# Reshaping a minibinder on a strand-and-loop surface of BgtE-5889

The surface this binder covers on BgtE-5889, a protein of the powdery mildew fungus Blumeria graminis, is made of strands and their adjoining loops. It offers valine and isoleucine side chains, a glycine-containing turn and, toward one end, a cysteine, a serine and a lysine. The binder is a helical miniprotein of 67 residues.

Target sequence: MRSANLASLSLFFGFLILESAADYVCSGGTRIPDNDVEARANQIYSRGVSLNASRTPGQDRVEDIEFDGDADSGDLAFTGDFYPQITSSGTYKITVDYPSKKILLLETTVFVGGNIVVNCKKH

Starting binder: MSLEEIREKIKLLFEAILFREKFDVELIKEDYDRFKKNNPEYTEEIKELFKKYYKEYKKEFERQQNQ

Structure prediction before any mutation:
């Protein structure tokens, strides 16, 4: 008999639900709360969807959103500036996938006599 | 730029390299050439710092990839 025990299912769901929030760690040791990155990513996504409706295919930028690709190709992403509250300095950009809303990149620029762009790492 | 500032920036560079997708020798050589071009009076000091940090940070990069 393959009947599922409801008590066992509840315990199993309890283990599956436990996903701790992570921080993004950037060069120089800056830690940016995952919630702050997600909040900005959602803003970028919503704005990217809105601006894309009037965008000419192949147009790289409309207002404050950079576009990579087109919906027809199946490769469309939105990039916008991010100003995390934890730091007053540095340059950050978030790239978000359409239509999944997945955060593809959080980039920061490191000044070392020239500018180096690197990805922050989600922990 | 003073030698002290150059030392600090080369260290910051290699710390940033740990955040790159791969430990790319060609990109690191571009960084090295930029430091030499912008600071020709310290060419030998820059060379020795790059040799030191390349060795140390390659090991650290590989360690982090195995976590």
């Amino acid at each position: 008999m393959r009947s599922a025990n409801l008590a066992s299912l509840s315990l199993f769901f309890g283990f599956l639900i436990l996903e701790s929030a992570a921080d993004y760690v950037c060069s120089g040791g800056t830690r940016i709360p995952d919630n702050d990155v997600e909040a900005r990513a959602n803003q970028i996504y919503s704005r990217g969807v809105s601006l894309n409706a009037s965008r000419t295919p192949g147009q790289d930028r409309v207002e404050d959103i950079e576009f990579d690709g087109d919906a027809d190709s199946g490769d469309l992403a939105f990039t916008g500036d991010f100003y995390p509250q934890i730091t007053s300095s540095g340059t950050y950009k978030i790239t978000v996938d359409y239509p999944s809303k997945k955060i593809l990149l959080l980039e920061t620029t490191v000044f070392v006599g020239g500018n180096i762009v690197v990805n922050c790492k989600k922990h | 730029m003073s030698l002290e500032e150059i030392r600090e920036k080369i260290k910051l560079l290699f710390e940033a390299i740990l955040f790159r997708e791969k430990f790319d020798v060609e990109l690191i050589k571009e960084d090295y050439d930029r430091f030499k071009k912008n600071n020709p009076e310290y060419t030998e000091e820059i060379k020795e710092l790059f040799k030191k940090y390349y060795k140390e940070y390659k090991k650290e990069f590989e360690r982090q990839q195995n976590q």

At the outset, the binder's first helix supplies most of the contact. Its K9, L13 and A16 lie against the target's V110, V112 and I116, its F19 sits among target V25, C26, S27, V118 and K121, and its L18 forms a backbone hydrogen bond to K121. From the second helix, R34 reaches target G114.

All structures and binding changes here are computed, and none is measured in the lab. Each step makes substitutions in the binder and compares the variant with the baseline, the best design so far.

## Step 1: E30K

E30, in the binder's second helix, has no stable contact with the target. Our calculations indicate that E30K favors complex formation, and it enters the baseline. K30 makes no lasting contact either, so the contacts do not explain the gain.

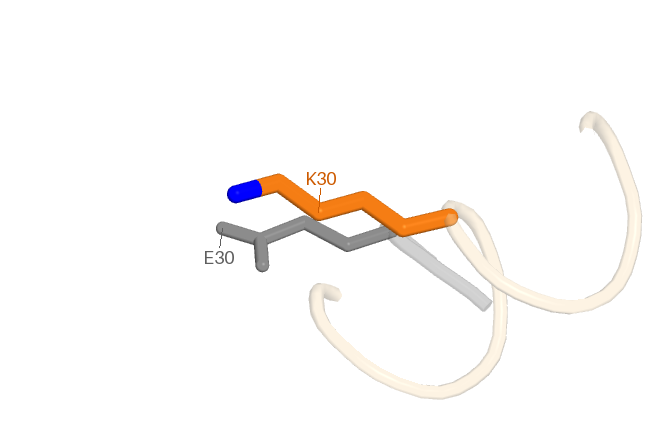
E30K, with no target residue near enough to draw; close-ups show the old side chain in gray, the new one in orange and target residues in blue. Dashes in these pictures mark polar contacts in a single prediction; only those that persist from model to model count as bonds in the text.

## Step 2: F19E/R34F

F19 rests among target V25, C26, S27, V118 and K121. R34 now hydrogen-bonds to the target's V112 backbone and lies along G113 and G114. In simulations of the complex, F19E/R34F is predicted to bind far less favorably than the baseline and is dropped. The variant cannot be placed reliably. A carboxylate probably suits the largely nonpolar site of F19 poorly, but the two effects cannot be separated.

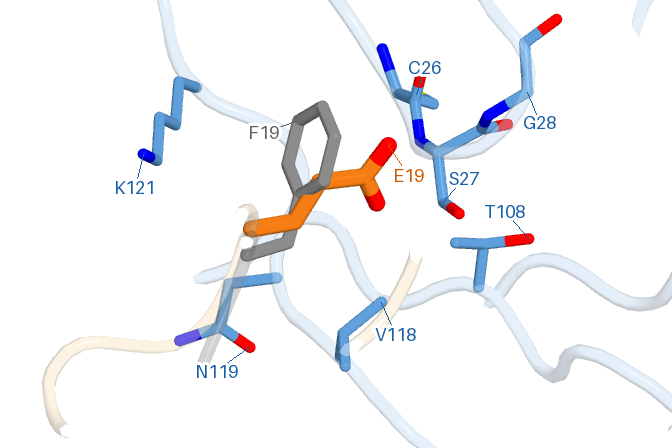
F19E overlaid on the baseline pose, with target C26, S27, V118 and K121.

## Step 3: L13Y/R20I

L13 in the first helix contacts target V112 and I116, while the binder's loop residue R20 grazes I116 and V118. Against the baseline, L13Y/R20I loses heavily on predicted affinity and is set aside. No dependable binding geometry emerges. Tyrosine may be too bulky at 13, or the β-branched isoleucine may disturb the loop.

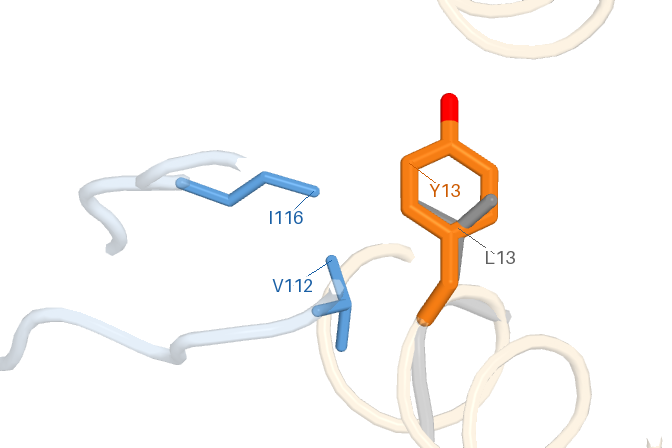
L13Y overlaid on the baseline pose, with target V112 and I116.

## Step 4: D31Y

D31, in the second helix, only brushes target I116. D31Y is calculated to favor complex formation and is carried forward.

Y31 lies across target V112, G114 and I116. Binder L27 now meets I116, and R20 contacts V118 and hydrogen-bonds to the V117 backbone, while R34 gives up its bond to V112 and its contact with G113. The likely benefit is that a broad ring covers nonpolar surface that a short, charged aspartate cannot.

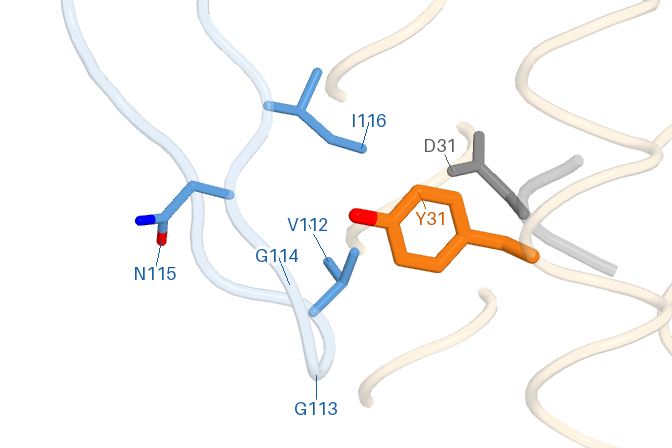
D31Y beside target V112, G114 and I116.

## Step 5: K9L

K9, in the first helix, leans on target V112. In the modelled complex, K9L binds about as favorably as the baseline, so lysine stays. L9 keeps that contact, binder A16 shifts from target V110 to I116, and F19 gains a backbone-to-backbone hydrogen bond with target N119. Lysine's hydrocarbon stem may already do what leucine can do here.

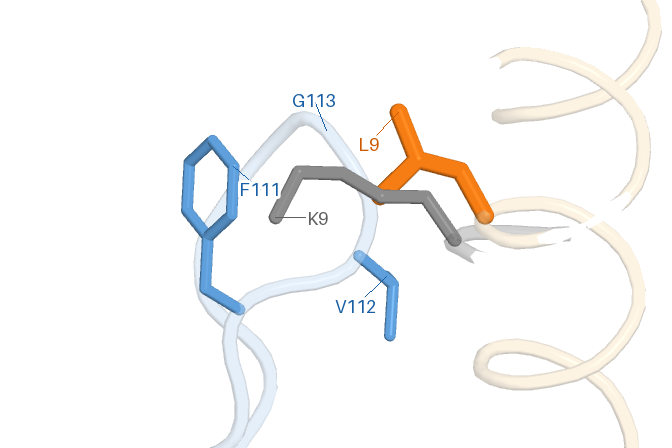
K9L beside target F111, V112 and G113.

## Step 6: F19L

The ring of F19 spans target V25, C26, S27, V118 and K121. Against the baseline, F19L loses by a wide margin on predicted affinity and is not kept. Its position on the target becomes uncertain. Since leucine is also hydrophobic, this site probably needs the size and flat face of an aromatic ring.

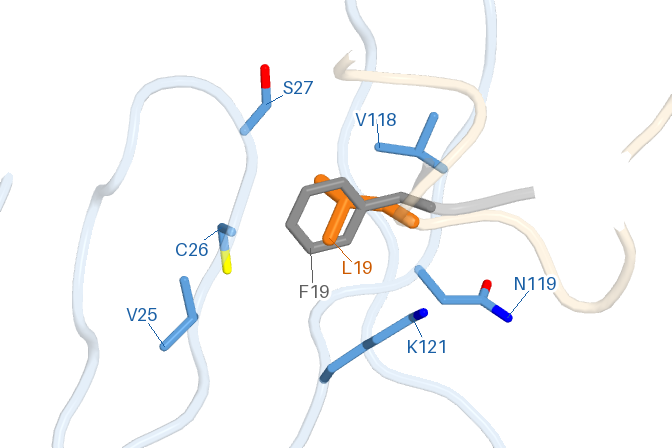
F19L with target V25, C26, S27, V118 and K121.

## Step 7: L13I/F19Y/Y31L

L13 touches target V112, F19 occupies its site between C26 and K121, and Y31 covers V112, G114 and I116. Our calculations indicate that L13I/F19Y/Y31L disfavors complex formation, and the baseline stands.

I13 reaches both V112 and I116, and binder A16 also meets I116. Y19 loses V25 but forms a backbone-to-backbone hydrogen bond with target N119. L31 retains only I116. That reduced coverage is a plausible cause, though no substitution is tested alone here.

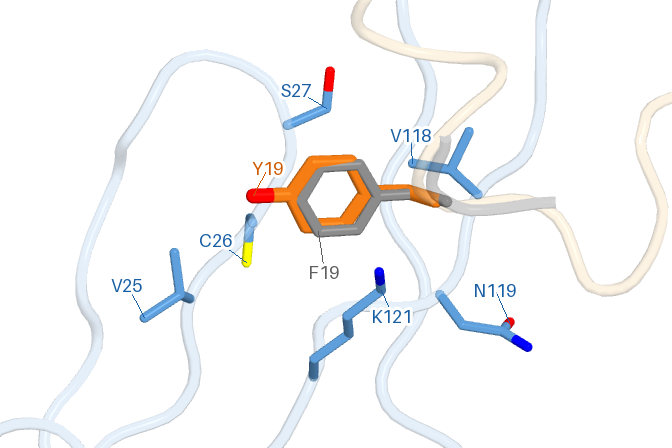
F19Y with target C26, S27, V118, N119 and K121.

## Step 8: F19Y/F35Y

F19 sits against target V25, C26, S27, V118 and K121, and F35 in the second helix just skims V112. In simulations, F19Y/F35Y is predicted to bind more favorably than the baseline, and both tyrosines are retained.

Y19 trades V25 for target N119, to which it also hydrogen-bonds backbone to backbone. Y35 forms a hydrogen bond to the V112 backbone, presumably through its new hydroxyl. Both keep a ring while adding a polar interaction, and either could account for the gain.

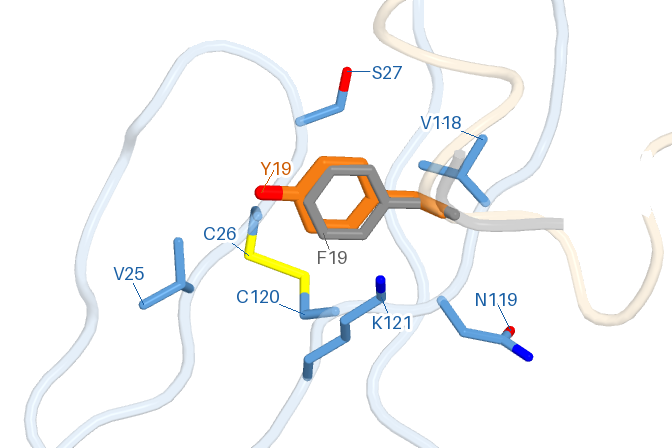
F19Y with target C26, S27, V118, N119 and K121.

## Step 9: Y19Q

Y19 contacts target C26, S27, V118, N119 and K121. Against the baseline, Y19Q loses badly on predicted affinity and is discarded.

Q19 keeps only the V118 contact and the backbone bond to N119. Binder L18 loses its bond to target K121, and R20 comes away from V118. The backbone bond alone appears insufficient: as with leucine, the missing ring is the likely problem.

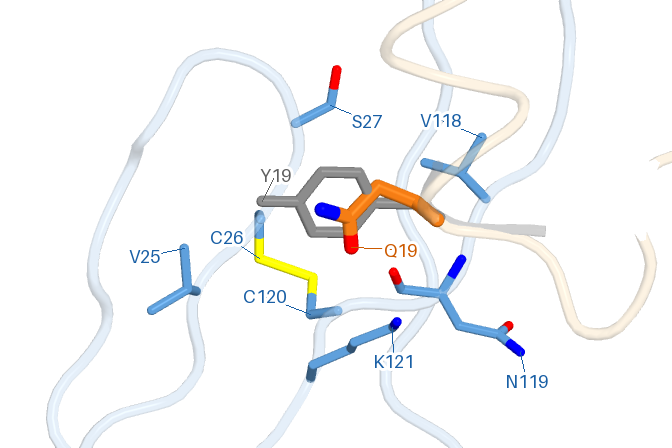
Y19Q with target C26, S27, V118, N119 and K121.

## Step 10: L12N

L12, in the first helix, makes only glancing contact with target V110, F111 and V112. The calculations indicate that L12N strongly disfavors complex formation, so leucine remains. No trustworthy arrangement is found. Such light contacts hardly explain the loss, but asparagine is polar and a poor helix former, and may unsettle this part of the binder.

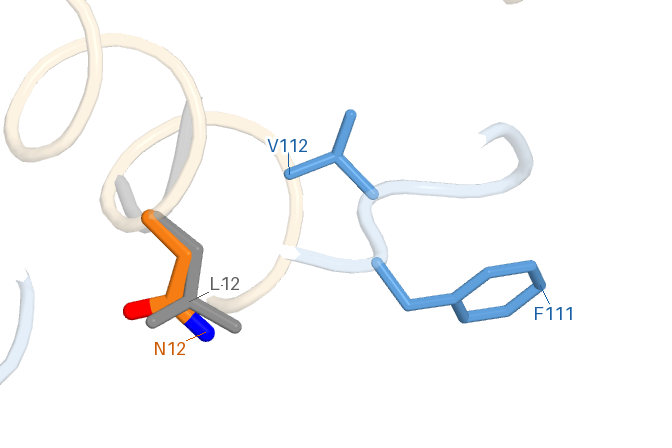
L12N overlaid on the baseline pose, with target F111 and V112.

## Step 11: K9L/A16W

K9 lies against target V112, and the methyl group of A16 meets V110. In simulations, K9L/A16W is predicted to bind much less favorably than the baseline and is rejected. The binder has no well-defined placement. Because K9L alone is neutral in step 5, suspicion falls on tryptophan, which probably cannot fit where the helix runs close to the target's strands.

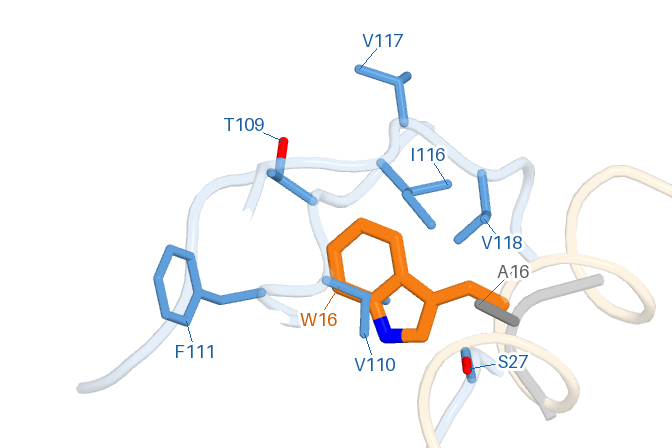
A16W overlaid on the baseline pose, with target V110, I116 and V118.

## Step 12: L27H/Y31F

Binder L27 contacts target I116, and Y31, a helical turn away, covers V112, G114 and I116. Against the baseline, L27H/Y31F loses on predicted affinity and goes no further.

H27 still meets I116 and binder R20 now reaches it, but F31 holds only V112 and G114. Poorer nonpolar coverage of I116 may be responsible, whether from the more polar histidine or the altered ring at 31.

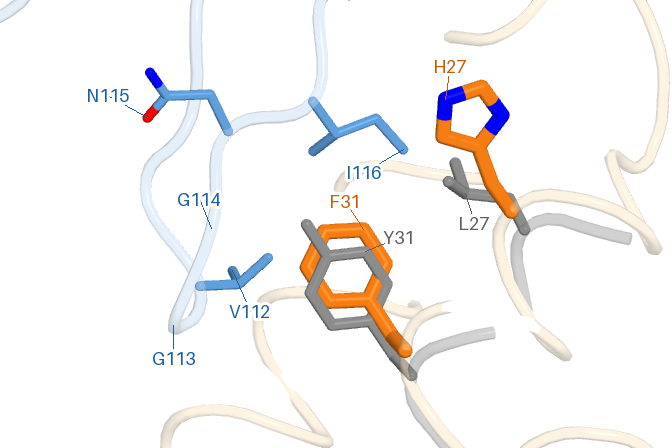
L27H/Y31F with target V112, G114 and I116.

## Step 13: Y31D

Y31 bridges target V112, G114 and I116, and this substitution restores the starting residue. Y31D is calculated to disfavor complex formation strongly, and tyrosine stays.

D31 only grazes V112 and I116. Binder R34 picks up target G113, while Y19 loses its packing against N119. Together with step 4, this supports the idea that the ring's coverage of nonpolar surface matters.

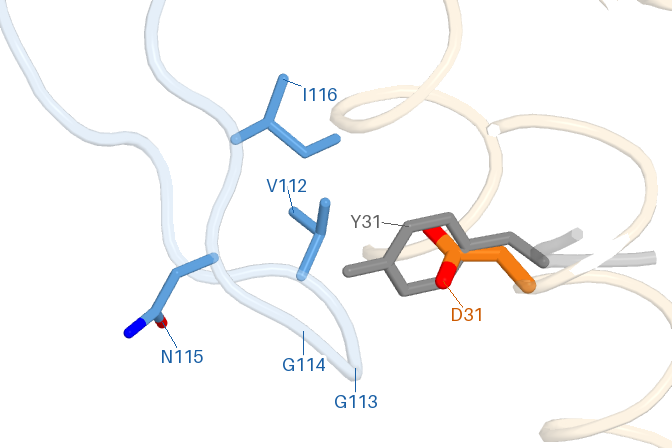
Y31D with target V112, G114 and I116.

## Step 14: R34E

R34 now hydrogen-bonds to the backbone of target G113. In the modelled complex, R34E binds about as favorably as the baseline, which is left unchanged. E34 has no persistent target contact. The arginine's bond seems to contribute little, perhaps because water can replace it.

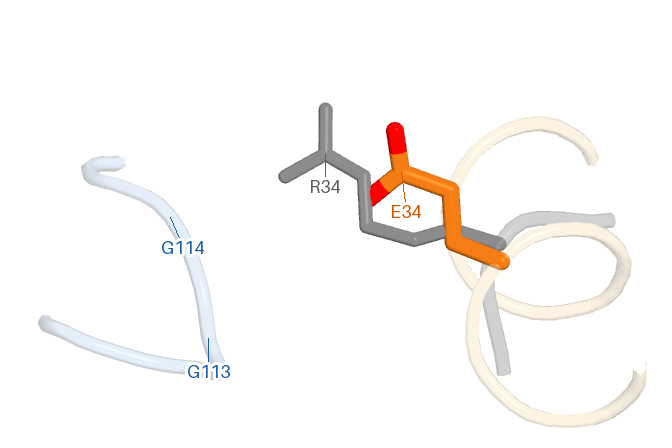
R34E near target G113 and G114.

## Step 15: L27Y/Y35I

Binder L27 rests on target I116, and Y35 hydrogen-bonds to the V112 backbone. Against the baseline, L27Y/Y35I loses heavily on predicted affinity and is dropped. Its docking is unresolved. Isoleucine cannot make the side-chain hydrogen bond, and tyrosine at 27 may crowd the interface; either or both could be responsible.

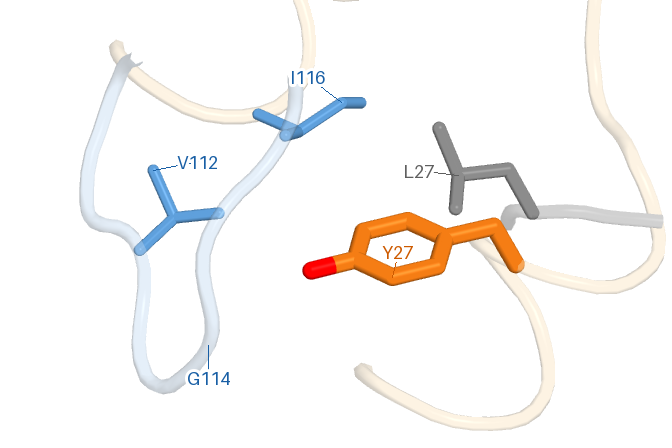
L27Y with target V112, G114 and I116.

## Step 16: E15R

E15, in the first helix, lightly touches target S27. Our calculations indicate that E15R strongly disfavors complex formation, so glutamate is kept. The variant adopts no reliable binding position. The faint original contact does not explain this, though reversed charge or extra length might.

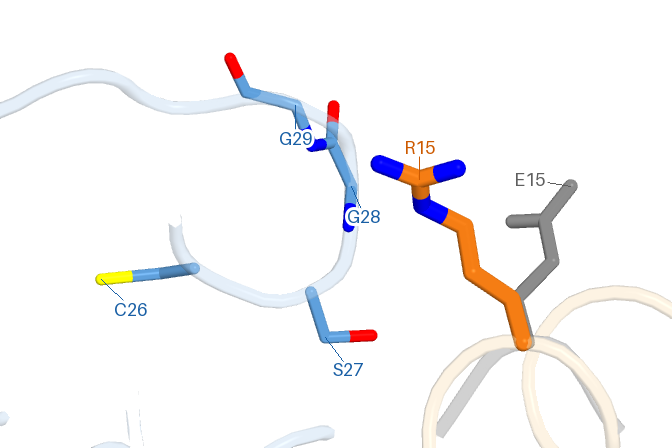
E15R overlaid on the baseline pose, with target C26, S27, G28 and G29.

## Step 17: K9R/R34K/N38Q

K9 contacts target V112, R34 hydrogen-bonds to the G113 backbone, and N38 in the second helix has no regular contact with the target. In simulations, K9R/R34K/N38Q is predicted to bind more favorably than the baseline, and all three substitutions are adopted.

R9 extends across V112 and G113, K34 preserves the G113 bond, and Q38 stays clear of the target. Binder Y35 now also presses against V112. A closer fit around this loop may explain the gain, but no single substitution can be credited.

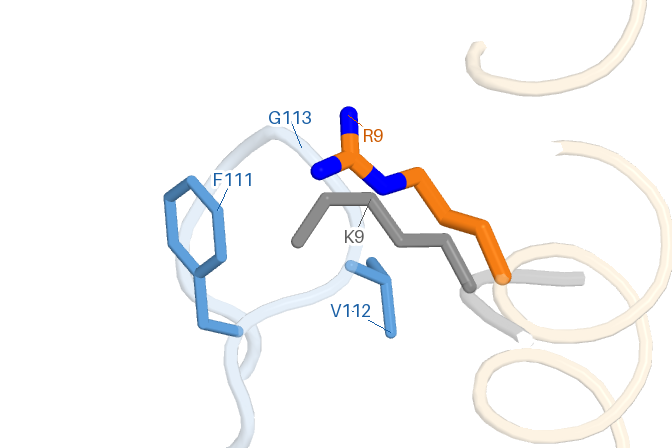
K9R beside target F111, V112 and G113.

## The resulting design

The best design is the step 17 variant, which differs from the start by K9R/F19Y/E30K/D31Y/R34K/F35Y/N38Q. It is predicted to bind far more favorably than the starting binder, with a confidently modelled interface.

Final binder: MSLEEIRERIKLLFEAILYREKFDVELIKKYYDKYKKQNPEYTEEIKELFKKYYKEYKKEFERQQNQ

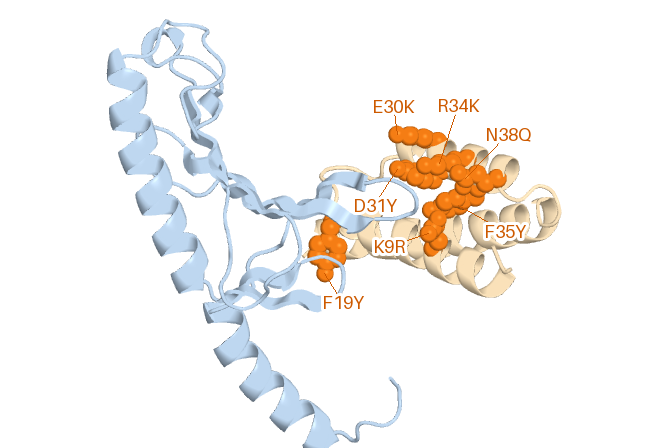
The whole final complex, with the target in pale blue, the binder in pale orange and side chains that differ from the start as orange spheres.

## What this target wants from a binder

The predictions favor aromatic side chains at two binder positions. At 19, phenylalanine or tyrosine covers target C26, S27, V118 and K121, whereas leucine and glutamine fare far worse. At 31, tyrosine spans target V112, G114 and I116, and is clearly preferred to aspartate.

Around these rings, the predictions favor compact nonpolar residues: the binder's L12, L13, A16 and L27, facing target V110, V112 and I116. Hydrogen bonds complete the modelled interface, from binder Y35, R20 and Y19 to the target backbone at V112, V117 and N119, and from binder L18 and Q64 to target K121. Position 9 accepts a long or aliphatic side chain against target V112, and position 34 tolerates either charge. Lysine at 30 is favored without any evident contact.

The calculations argue against removing either ring, placing asparagine at 12 or arginine at 15, and probably against a large residue at 16. Tyrosine at 13 or 27 also warrants caution, although each is seen only alongside another substitution.